# Side-chain chemistry at the interface of a minibinder and a MarR-type domain

A surface crowded with arginine poses an awkward chemical problem. Its long, flexible side chains are well solvated, and a partner must compensate for any water it displaces. The site considered here, on a bacterial HTH marR-type domain-containing protein, spread its arginines across helices, strands and loops, with glutamates among them.

Target sequence: MNPRRAGHEVAWTFLTNHALVLLCLARNPEARMRDVASSVGITERAVQKIVADLEEAGYLTRSRDGRRNRYALHPNTPLRHPLECHKNADSLLALVLEPSK

Starting sequence of the 92-residue helical minibinder: SNSAASKAAVIKEAEAVVAEVKEMSKDPEAVSEKVEDYADYIVADVNREFGPDYMEDEEVDALYNGVDEVEETGDVTKILAALDALIAKLKQ

Folding the sequences together gives this model.
């Protein structure tokens, strides 16, 4: 028996890594890239490339607090695929994120 | 972007980070608390101003390996070497 296969791993999931990174930053706008990488299951390098993609596409902007990155999300930006572009990123976030208290 | 002023600002900020890491290295716990923020900040700036494909995978990995070394041992040698190499590349 391979103990790394016990429990909670799945062969595939519905959301891309871009969506998962966006969800992490929606949950914590001051997240460090290490924490995002751990949550998504990819490297910090991969997270940095995804963040650059999301910023270029207008889903987030980065600002600084000293040397700490802070991310502002733009949930009114349309999703990119023709099957989904009638919806904005807020629909994706609302699908997965728990309601705010 | 080909804005020389924006690229010069990234280089200047990277040089400031080197100086800050050197000063903070006198207190290994203090540098360990900040070093990932420095790496995250510099990589994001370079990706924005030089392009997301400008840094090679190995160069980004060298920065985060340097972060790991600081966090494990307090030794700044690897992160400073990675930053110095990046700054030299940015100035080409």
């Amino acid at each position: 028996m391979n103990p790394r296969r016990a429990g909670h791993e799945v062969a595939w999931t519905f959301l891309t890594n871009h969506a998962l990174v966006l969800l992490c930053l929606a949950r914590n706008p001051e997240a460090r890239m290490r924490d995002v990488a751990s949550s998504v299951g990819i490297t910090e390098r991969a997270v940095q490339k995804i963040v650059a993609d999301l910023e270029e596409a207008g889903y987030l902007t980065r600002s600084r607090d000293g040397r700490r990155n802070r991310y502002a999300l733009h949930p009114n930006t349309p999703l990119r695929h023709p099957l989904e572009c009638h919806k904005n990123a807020d629909s994706l976030l609302a699908l997965v994120l728990e309601p705010s208290k | 972007s080909n804005s020389a002023a924006s690229k010069a600002a990234v280089i200047k900020e990277a040089e400031a980070v080197v100086a800050e890491v050197k000063e903070m290295s006198k207190d290994p716990e203090a540098v360990s608390e900040k070093v990932e923020d420095y790496a995250d900040y510099i990589v994001a700036d370079v990706n924005r101003e030089f392009g997301p494909d400008y840094m090679e995978d190995e160069e980004v990995d060298a920065l985060y390996n340097g972060v790991d070394e600081v966090e494990e041992t307090g030794d700044v040698t690897k992160i400073l070497a990675a930053l110095d190499a990046l700054i030299a590349k940015l100035k080409q």

Each round applied one or more swaps to the current lead, the best design up to that point. All structures were modelled and all effects on binding were computed from them, not measured.

## Round 1. Position 37

As a result of p.Asp37Glu, predicted affinity toward the target was lost. Asp37, in binder helix 2, had formed salt bridges with target Arg32 and Arg68. The longer glutamate kept only Arg68, while binder Glu36 took up Arg32 and gave up its hydrogen bond to the backbone of target Arg34. Since charge was conserved, the carboxylate's placement probably mattered. The starting design remained the current lead.

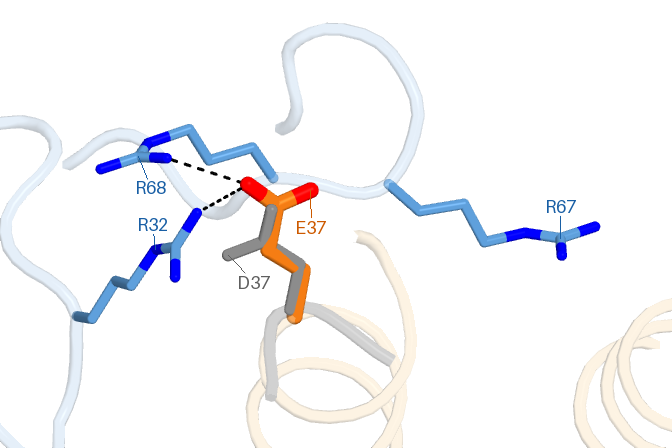
The p.Asp37Glu swap, with the old side chain in gray, the new one in orange, and target Arg32, Arg67 and Arg68 in blue. Throughout, dashed lines are the polar contacts of just the one model drawn; a bond that most other predictions lack is treated as absent in the text.

## Round 2. Positions 20, 41 and 48

The combination p.Glu20Gln + p.Tyr41His + p.Arg48Met greatly weakened predicted affinity. Binder Glu20 had paired with target Arg67, and binder Tyr41 had rested against that arginine while hydrogen-bonding to target Arg64. Binder Arg48 had been peripheral. The variant could not be placed reliably on the target, so its new contacts were unknown, and it was discarded.

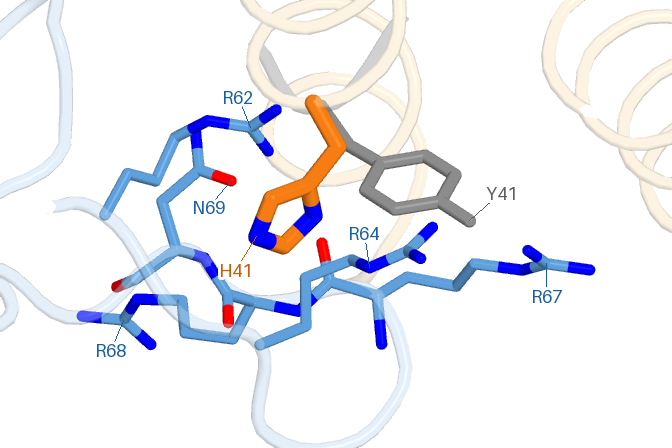
The p.Tyr41His swap, laid onto the earlier pose near target Arg62, Arg64 and Arg67.

## Round 3. Position 20

On this prediction, p.Glu20Asp would make binding stronger. The shorter acid, in binder helix 1, kept the salt bridge with target Arg67, and binder Pro52 gained contact with target Lys49. Aspartate may have made the same pairing at a lower cost in flexibility, although the contacts did not establish this. The variant became the current lead.

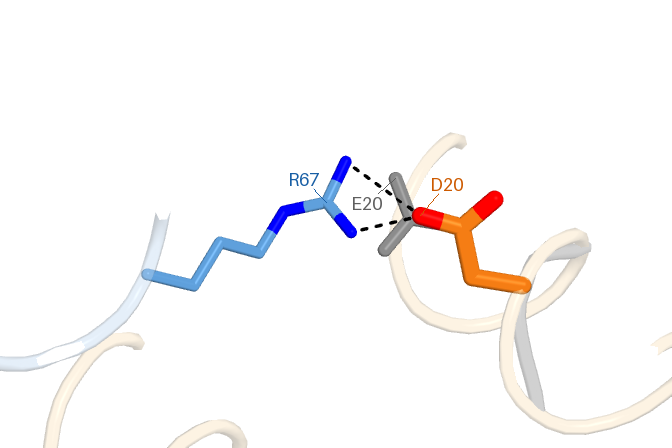
The p.Glu20Asp swap beside target Arg67.

## Round 4. Positions 44, 56 and 60

Binding after p.Ala44Gly + p.Glu56Thr + p.Val60Tyr was predicted to be weaker. Glycine removed the methyl group that had met target Arg62, threonine in the binder's loop only grazed target Arg45, and tyrosine lay against Arg45 as valine had. Binder Val17 and Tyr41 lost contact with target Arg67, while binder Lys34 gained it. No single swap could be blamed, and none was retained.

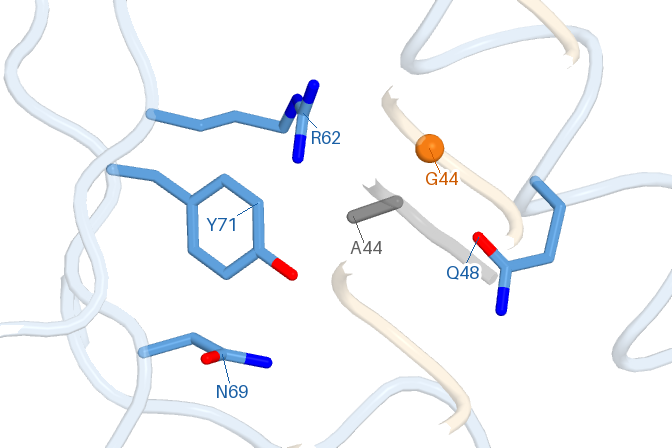
The p.Ala44Gly swap among target Gln48, Arg62, Asn69 and Tyr71.

## Round 5. Positions 20, 44 and 48

As a result of p.Asp20Glu + p.Ala44Glu + p.Arg48Leu, much predicted affinity was lost. Position 20 still paired with target Arg67, but reverted to the less favored acid. The glutamate at binder position 44 added hydrogen bonds to target Asn69 and Tyr71, and the leucine replaced a positive charge near target Arg62 with a contact to target Glu55.

Elsewhere, binder Asp40 lost its backbone hydrogen bond to target Gln48, and binder Asp57 its salt bridge to target Lys49. The local gains may have come at the expense of the wider fit, and the set was dropped.

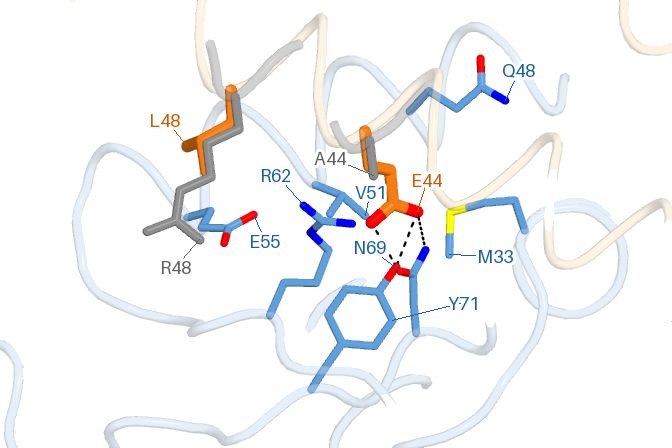
The p.Ala44Glu + p.Arg48Leu swaps near target Glu55, Arg62, Asn69 and Tyr71.

## Round 6. Positions 38, 41 and 64

The set p.Tyr38Trp + p.Tyr41Gln + p.Tyr64Asp sharply weakened computed affinity. The binder's Tyr38 and Tyr41 had both lain against target Arg67, while its Tyr64 had met target Glu44 and hydrogen-bonded to target Gln48. An aspartate near Glu44 might have been repelled, but no dependable complex emerged to test that idea. The current lead stood.

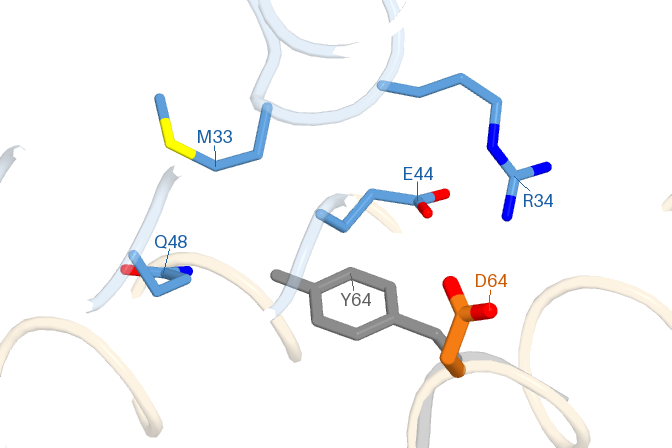
The p.Tyr64Asp swap, superimposed on the earlier pose near target Glu44 and Gln48.

## Round 7. Positions 45, 60 and 71

On this prediction, p.Asp45Tyr + p.Val60Phe + p.Glu71Leu would make binding little different. Removing the acids cost salt bridges to target Arg62 and Arg34. Phenylalanine, in binder helix 3, spread across target Glu44, Arg45 and Gln48, where valine had reached only Arg45. The broader packing may have offset the lost ion pairs. The swaps were not kept.

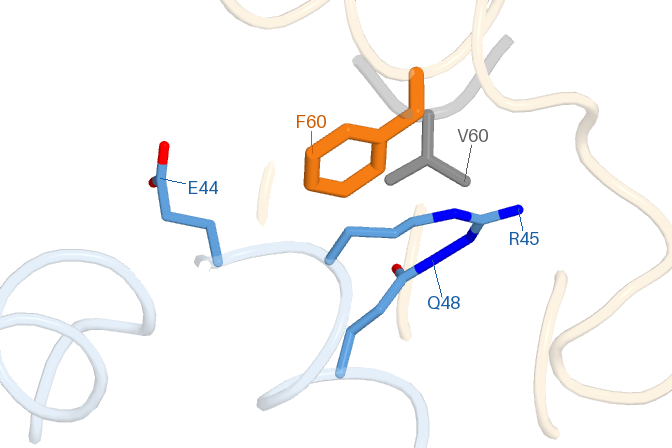
The p.Val60Phe swap with target Glu44, Arg45 and Gln48.

## Round 8. Positions 16, 44 and 61

Predicted binding after p.Ala16Asp + p.Ala44Trp + p.Asp61Ser was far weaker. Binder Ala16 had only brushed target Arg67, whereas binder Ala44 had sat against target Arg62 and binder Asp61 had paired with target Arg45. Crowding by tryptophan and loss of the acid were both plausible causes, but the variant had no trustworthy bound arrangement and was set aside.

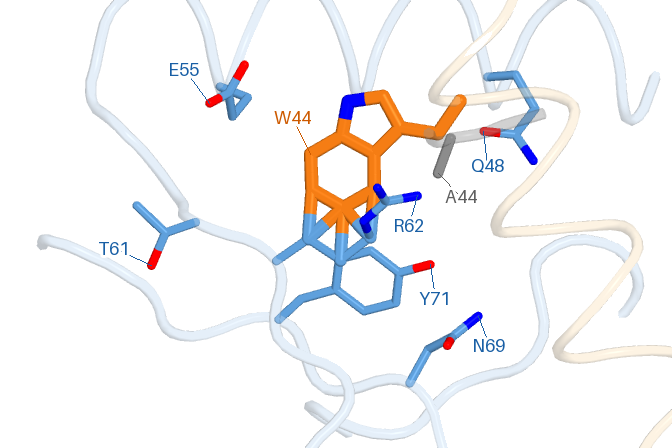
The p.Ala44Trp swap near target Gln48, Arg62, Asn69 and Tyr71.

## Round 9. Position 41

As a result of p.Tyr41Asn, predicted affinity was neither appreciably gained nor lost. Asparagine still touched target Arg64, but exchanged tyrosine's hydrogen bond there for bonds to the target's Asn69 and Arg67 backbone. Arg67 itself shifted its contacts from binder helix 1 toward binder Lys34 and Asp37. The ring therefore seemed replaceable when other interactions compensated. The current lead kept tyrosine.

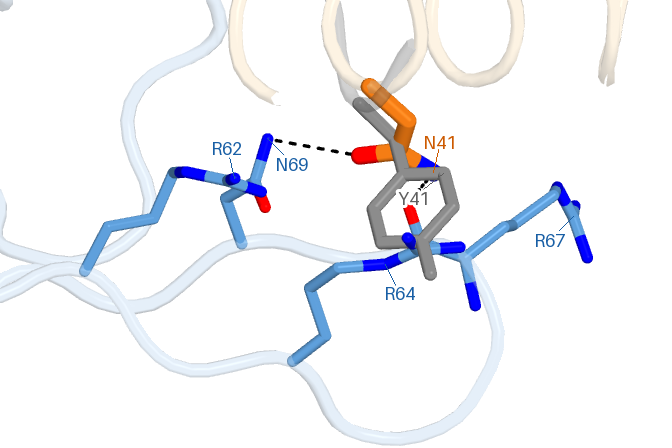
The p.Tyr41Asn swap with target Arg62, Arg64, Arg67 and Asn69.

## Round 10. Positions 36, 61 and 68

The set p.Glu36Leu + p.Asp61Val + p.Asp68Glu left modelled affinity about as it was. Leucine preserved the packing against target Arg32 and Arg34, though not the hydrogen bond to the latter's backbone. Binder positions 61 and 68 lost their salt bridges to target Arg45 and Arg34. New links from binder Asp53 to target Lys49, and from the binder's Met55 backbone to Arg45, may have compensated. The set was not adopted.

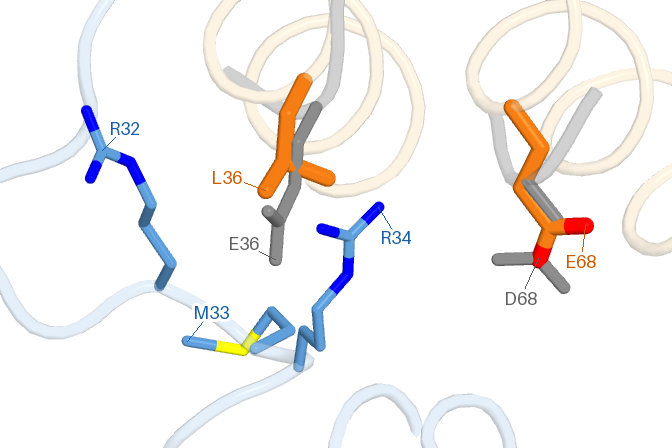
The p.Glu36Leu + p.Asp68Glu swaps beside target Arg32, Met33 and Arg34.

## Round 11. Position 30

On this prediction, p.Ala30Glu would make essentially no difference to binding. Neither side chain at this position in binder helix 2 made a persistent target contact, suggesting that extra negative charge offered little without a partner. The current lead was unchanged.

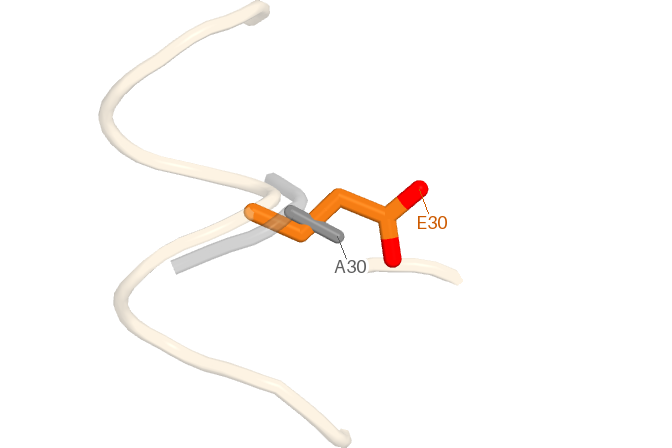
The p.Ala30Glu swap, with no target residue close enough to be drawn.

## Round 12. Positions 37, 48 and 59

Binding after p.Asp37Glu + p.Arg48Leu + p.Glu59Asp was computed to be much weaker. As in round 1, binder Glu37 held target Arg68 but released target Arg32. The leucine scarcely reached target Arg62, position 59 stayed outside the interface, and binder Asp40 and Asp57 lost their bonds to target Gln48 and Lys49. The longer acid at position 37 probably contributed, though the shares could not be separated. The variant was rejected.

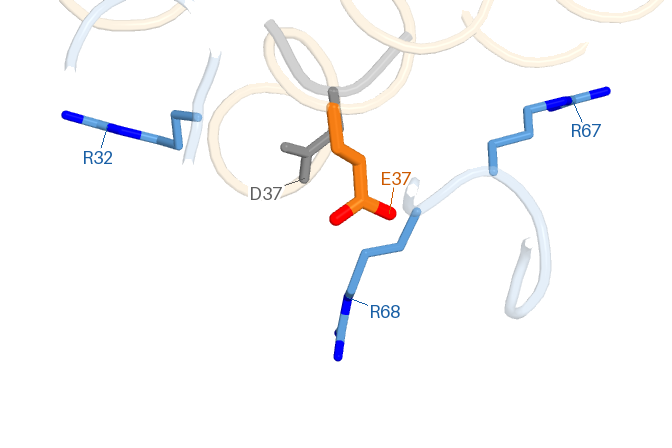
The p.Asp37Glu swap among target Arg32, Arg67 and Arg68.

## Round 13. Position 39

As a result of p.Ala39Lys, predicted affinity fell steeply. Alanine, in binder helix 2, had made only glancing contact with target Gln48. Lysine formed a salt bridge with target Glu44, but also brought its positive charge close to target Arg34. Binder Glu36 and Asp40 ended up near that same glutamate, and binder Glu13, Val17 and Tyr38 parted from target Arg67. Repulsion and rearrangement apparently outweighed the new pairing, and alanine stayed.

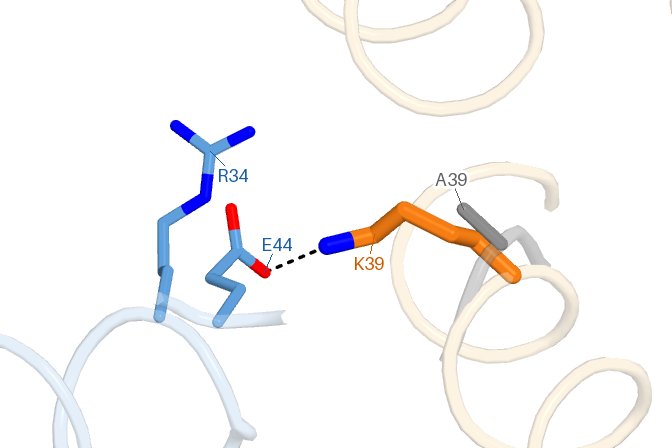
The p.Ala39Lys swap with target Arg34 and Glu44.

## Round 14. Positions 16, 37 and 41

The combination p.Ala16Gln + p.Asp37Gln + p.Tyr41Gln severely weakened expected affinity. Binder Ala16 had been marginal, but the other swaps removed the charge that paired with target Arg32 and Arg68 and the ring that supported target Arg64 and Arg67. Losing both may have been too much, although the bound geometry was too uncertain to show why. Nothing was carried forward.

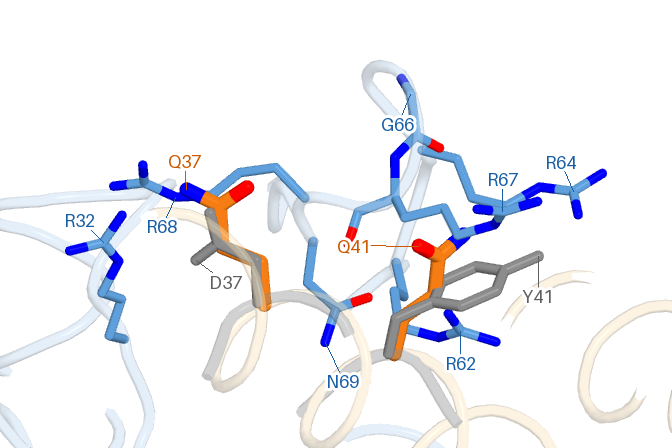
The p.Asp37Gln + p.Tyr41Gln swaps, laid onto the earlier pose near target Arg32, Arg64, Arg67 and Arg68.

## Round 15. Position 45

On this prediction, p.Asp45Gln would make binding weaker. A salt bridge from binder helix 2 to target Arg62 became a hydrogen bond from a neutral amide, and binder Glu13 lost its pairing with target Arg67. The charge appeared useful, though round 7 had suggested that other changes could make up for it. Aspartate was retained.

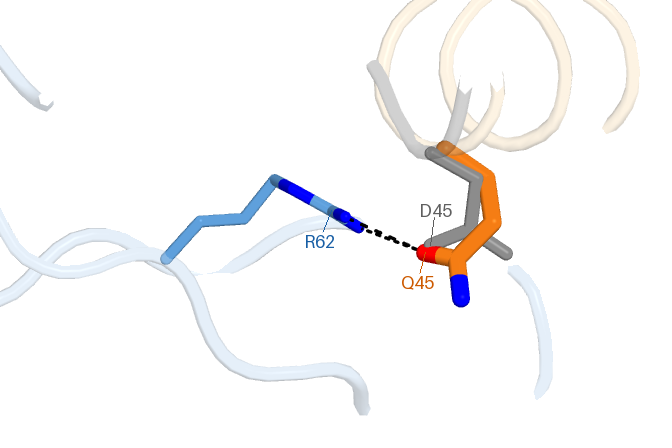
The p.Asp45Gln swap beside target Arg62.

## Round 16. Positions 30, 34 and 44

Binding after p.Ala30Glu + p.Lys34Phe + p.Ala44Gly was predicted to be stronger. Binder Lys34 had lacked a stable partner, whereas phenylalanine lay against target Arg67, which binder Glu30 only skimmed. Glycine loosened the contact with target Arg62. The binder's Glu36 gained a salt bridge to target Arg34, its Asp37 a backbone hydrogen bond to target Asn69, and its Arg48 a contact with target Glu55. Meanwhile, binder Glu13, Val17 and Asp20 let go of Arg67.

An aromatic face suits arginine's flat, charged group, which made Phe34 a plausible contributor, especially as Glu30 alone had changed little and Gly44 had appeared in a less favored variant. Phe34 was never tested alone, however. All three swaps entered the current lead.

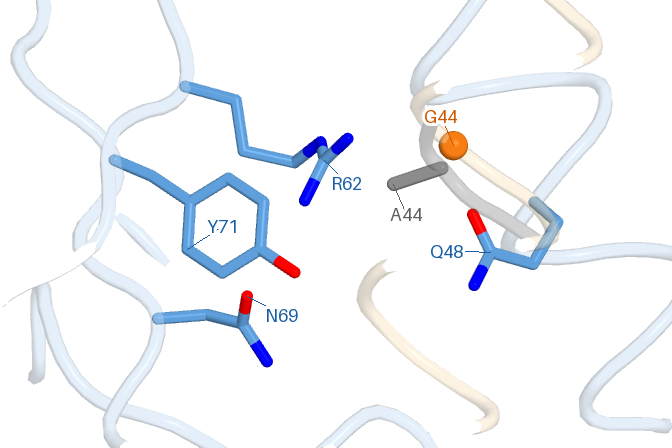
The p.Ala44Gly swap with target Gln48, Arg62, Asn69 and Tyr71.

## Round 17. Position 35

As a result of p.Val35Ala, computed affinity was lost. Neither residue consistently touched the target, yet binder Asp37 lost its salt bridge to target Arg32 and binder Asp40 its backbone bond to target Gln48, while new contacts formed around target Arg67 and Arg68. The effect was presumably indirect, perhaps through poorer support of helix 2 within the binder. Valine was kept.

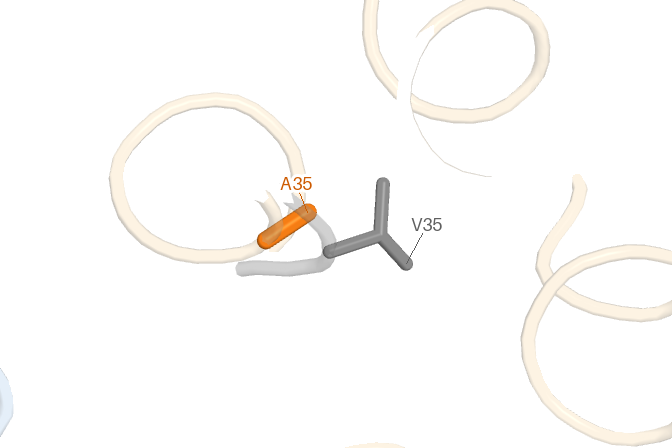
The p.Val35Ala swap, with no target residue near enough to appear.

## Round 18. Positions 37, 45 and 64

The set p.Asp37Asn + p.Asp45Asn + p.Tyr64Gln greatly weakened predicted affinity. It neutralized the acid paired with target Arg32 and another lying loosely by target Arg62, and removed the ring that covered target Glu44 and Gln48. Amides probably replaced neither charge nor aromatic surface, but no credible placement was obtained to confirm this. The set was discarded.

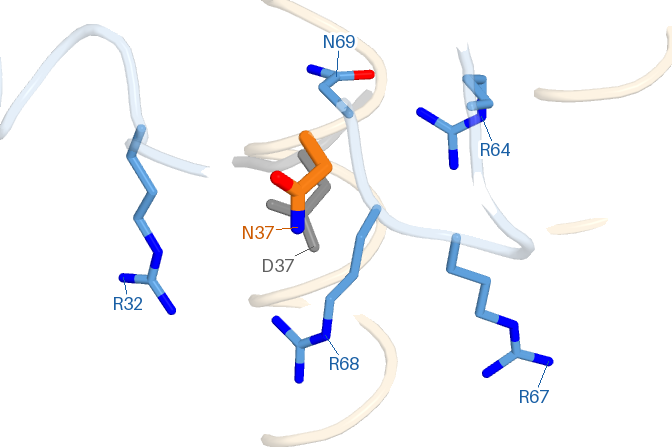
The p.Asp37Asn swap near target Arg32, Arg68 and Asn69.

## Round 19. Position 48

On this prediction, p.Arg48Lys would leave binding much the same. Lysine, in binder helix 2, kept arginine's contact with target Glu55 and added a salt bridge to it. The contacts did not explain why this brought no benefit, and arginine remained.

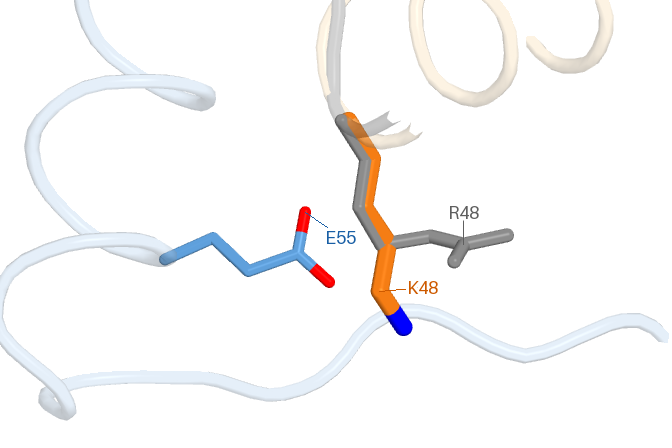
The p.Arg48Lys swap beside target Glu55.

## The final design and the target's preferences

The best design overall came from round 16 and carried p.Glu20Asp + p.Ala30Glu + p.Lys34Phe + p.Ala44Gly. Its interface was modelled with confidence, and its predicted binding was far stronger than that of the starting design.

Final sequence: SNSAASKAAVIKEAEAVVADVKEMSKDPEEVSEFVEDYADYIVGDVNREFGPDYMEDEEVDALYNGVDEVEETGDVTKILAALDALIAKLKQ

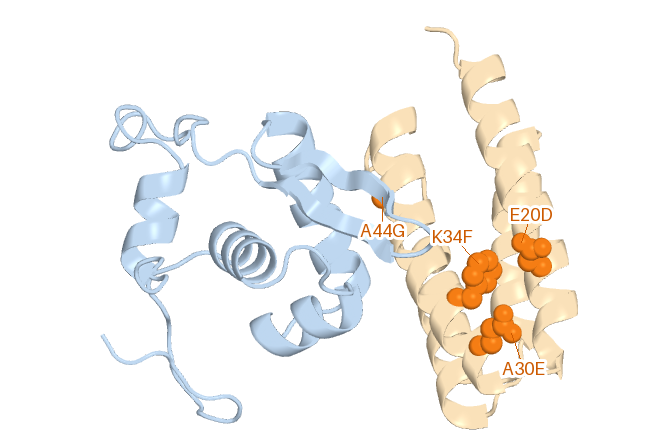
The final complex, with the target in pale blue, the binder in pale orange, and side chains that differ from the start as orange spheres.

The predictions favored well-placed acids and aromatic rings along binder helices 2 and 3. In helix 2, Glu36 and Asp37 paired with target Arg34 and Arg32, with aspartate preferred over glutamate at position 37. Binder Asp40 hydrogen-bonded to the target's Met33 backbone and Gln48, and binder Val43 gave the latter a nonpolar surface. The binder's Phe34 met target Arg67, and its Tyr41 met target Arg62 and Arg64, although asparagine had been tolerated there earlier.

In binder helix 3, Asp57, Val60 and Asp61 surrounded target Arg45, with Asp57 also reaching target Lys49, while Tyr64 covered target Glu44 and Gln48. Binder helix 1 contributed a salt bridge from Glu13 to target Arg64. Single swaps also favored aspartate at binder positions 20 and 45 and valine at 35.

The predictions argued against lysine at binder position 39 and, less certainly because the swaps came in groups, against large residues at 44, leucine at 48 and small polar replacements for Tyr64. At this site, a new salt bridge or hydrogen bond did not by itself raise predicted affinity, and neighboring charges and the fit of the remaining interface appeared to matter as well.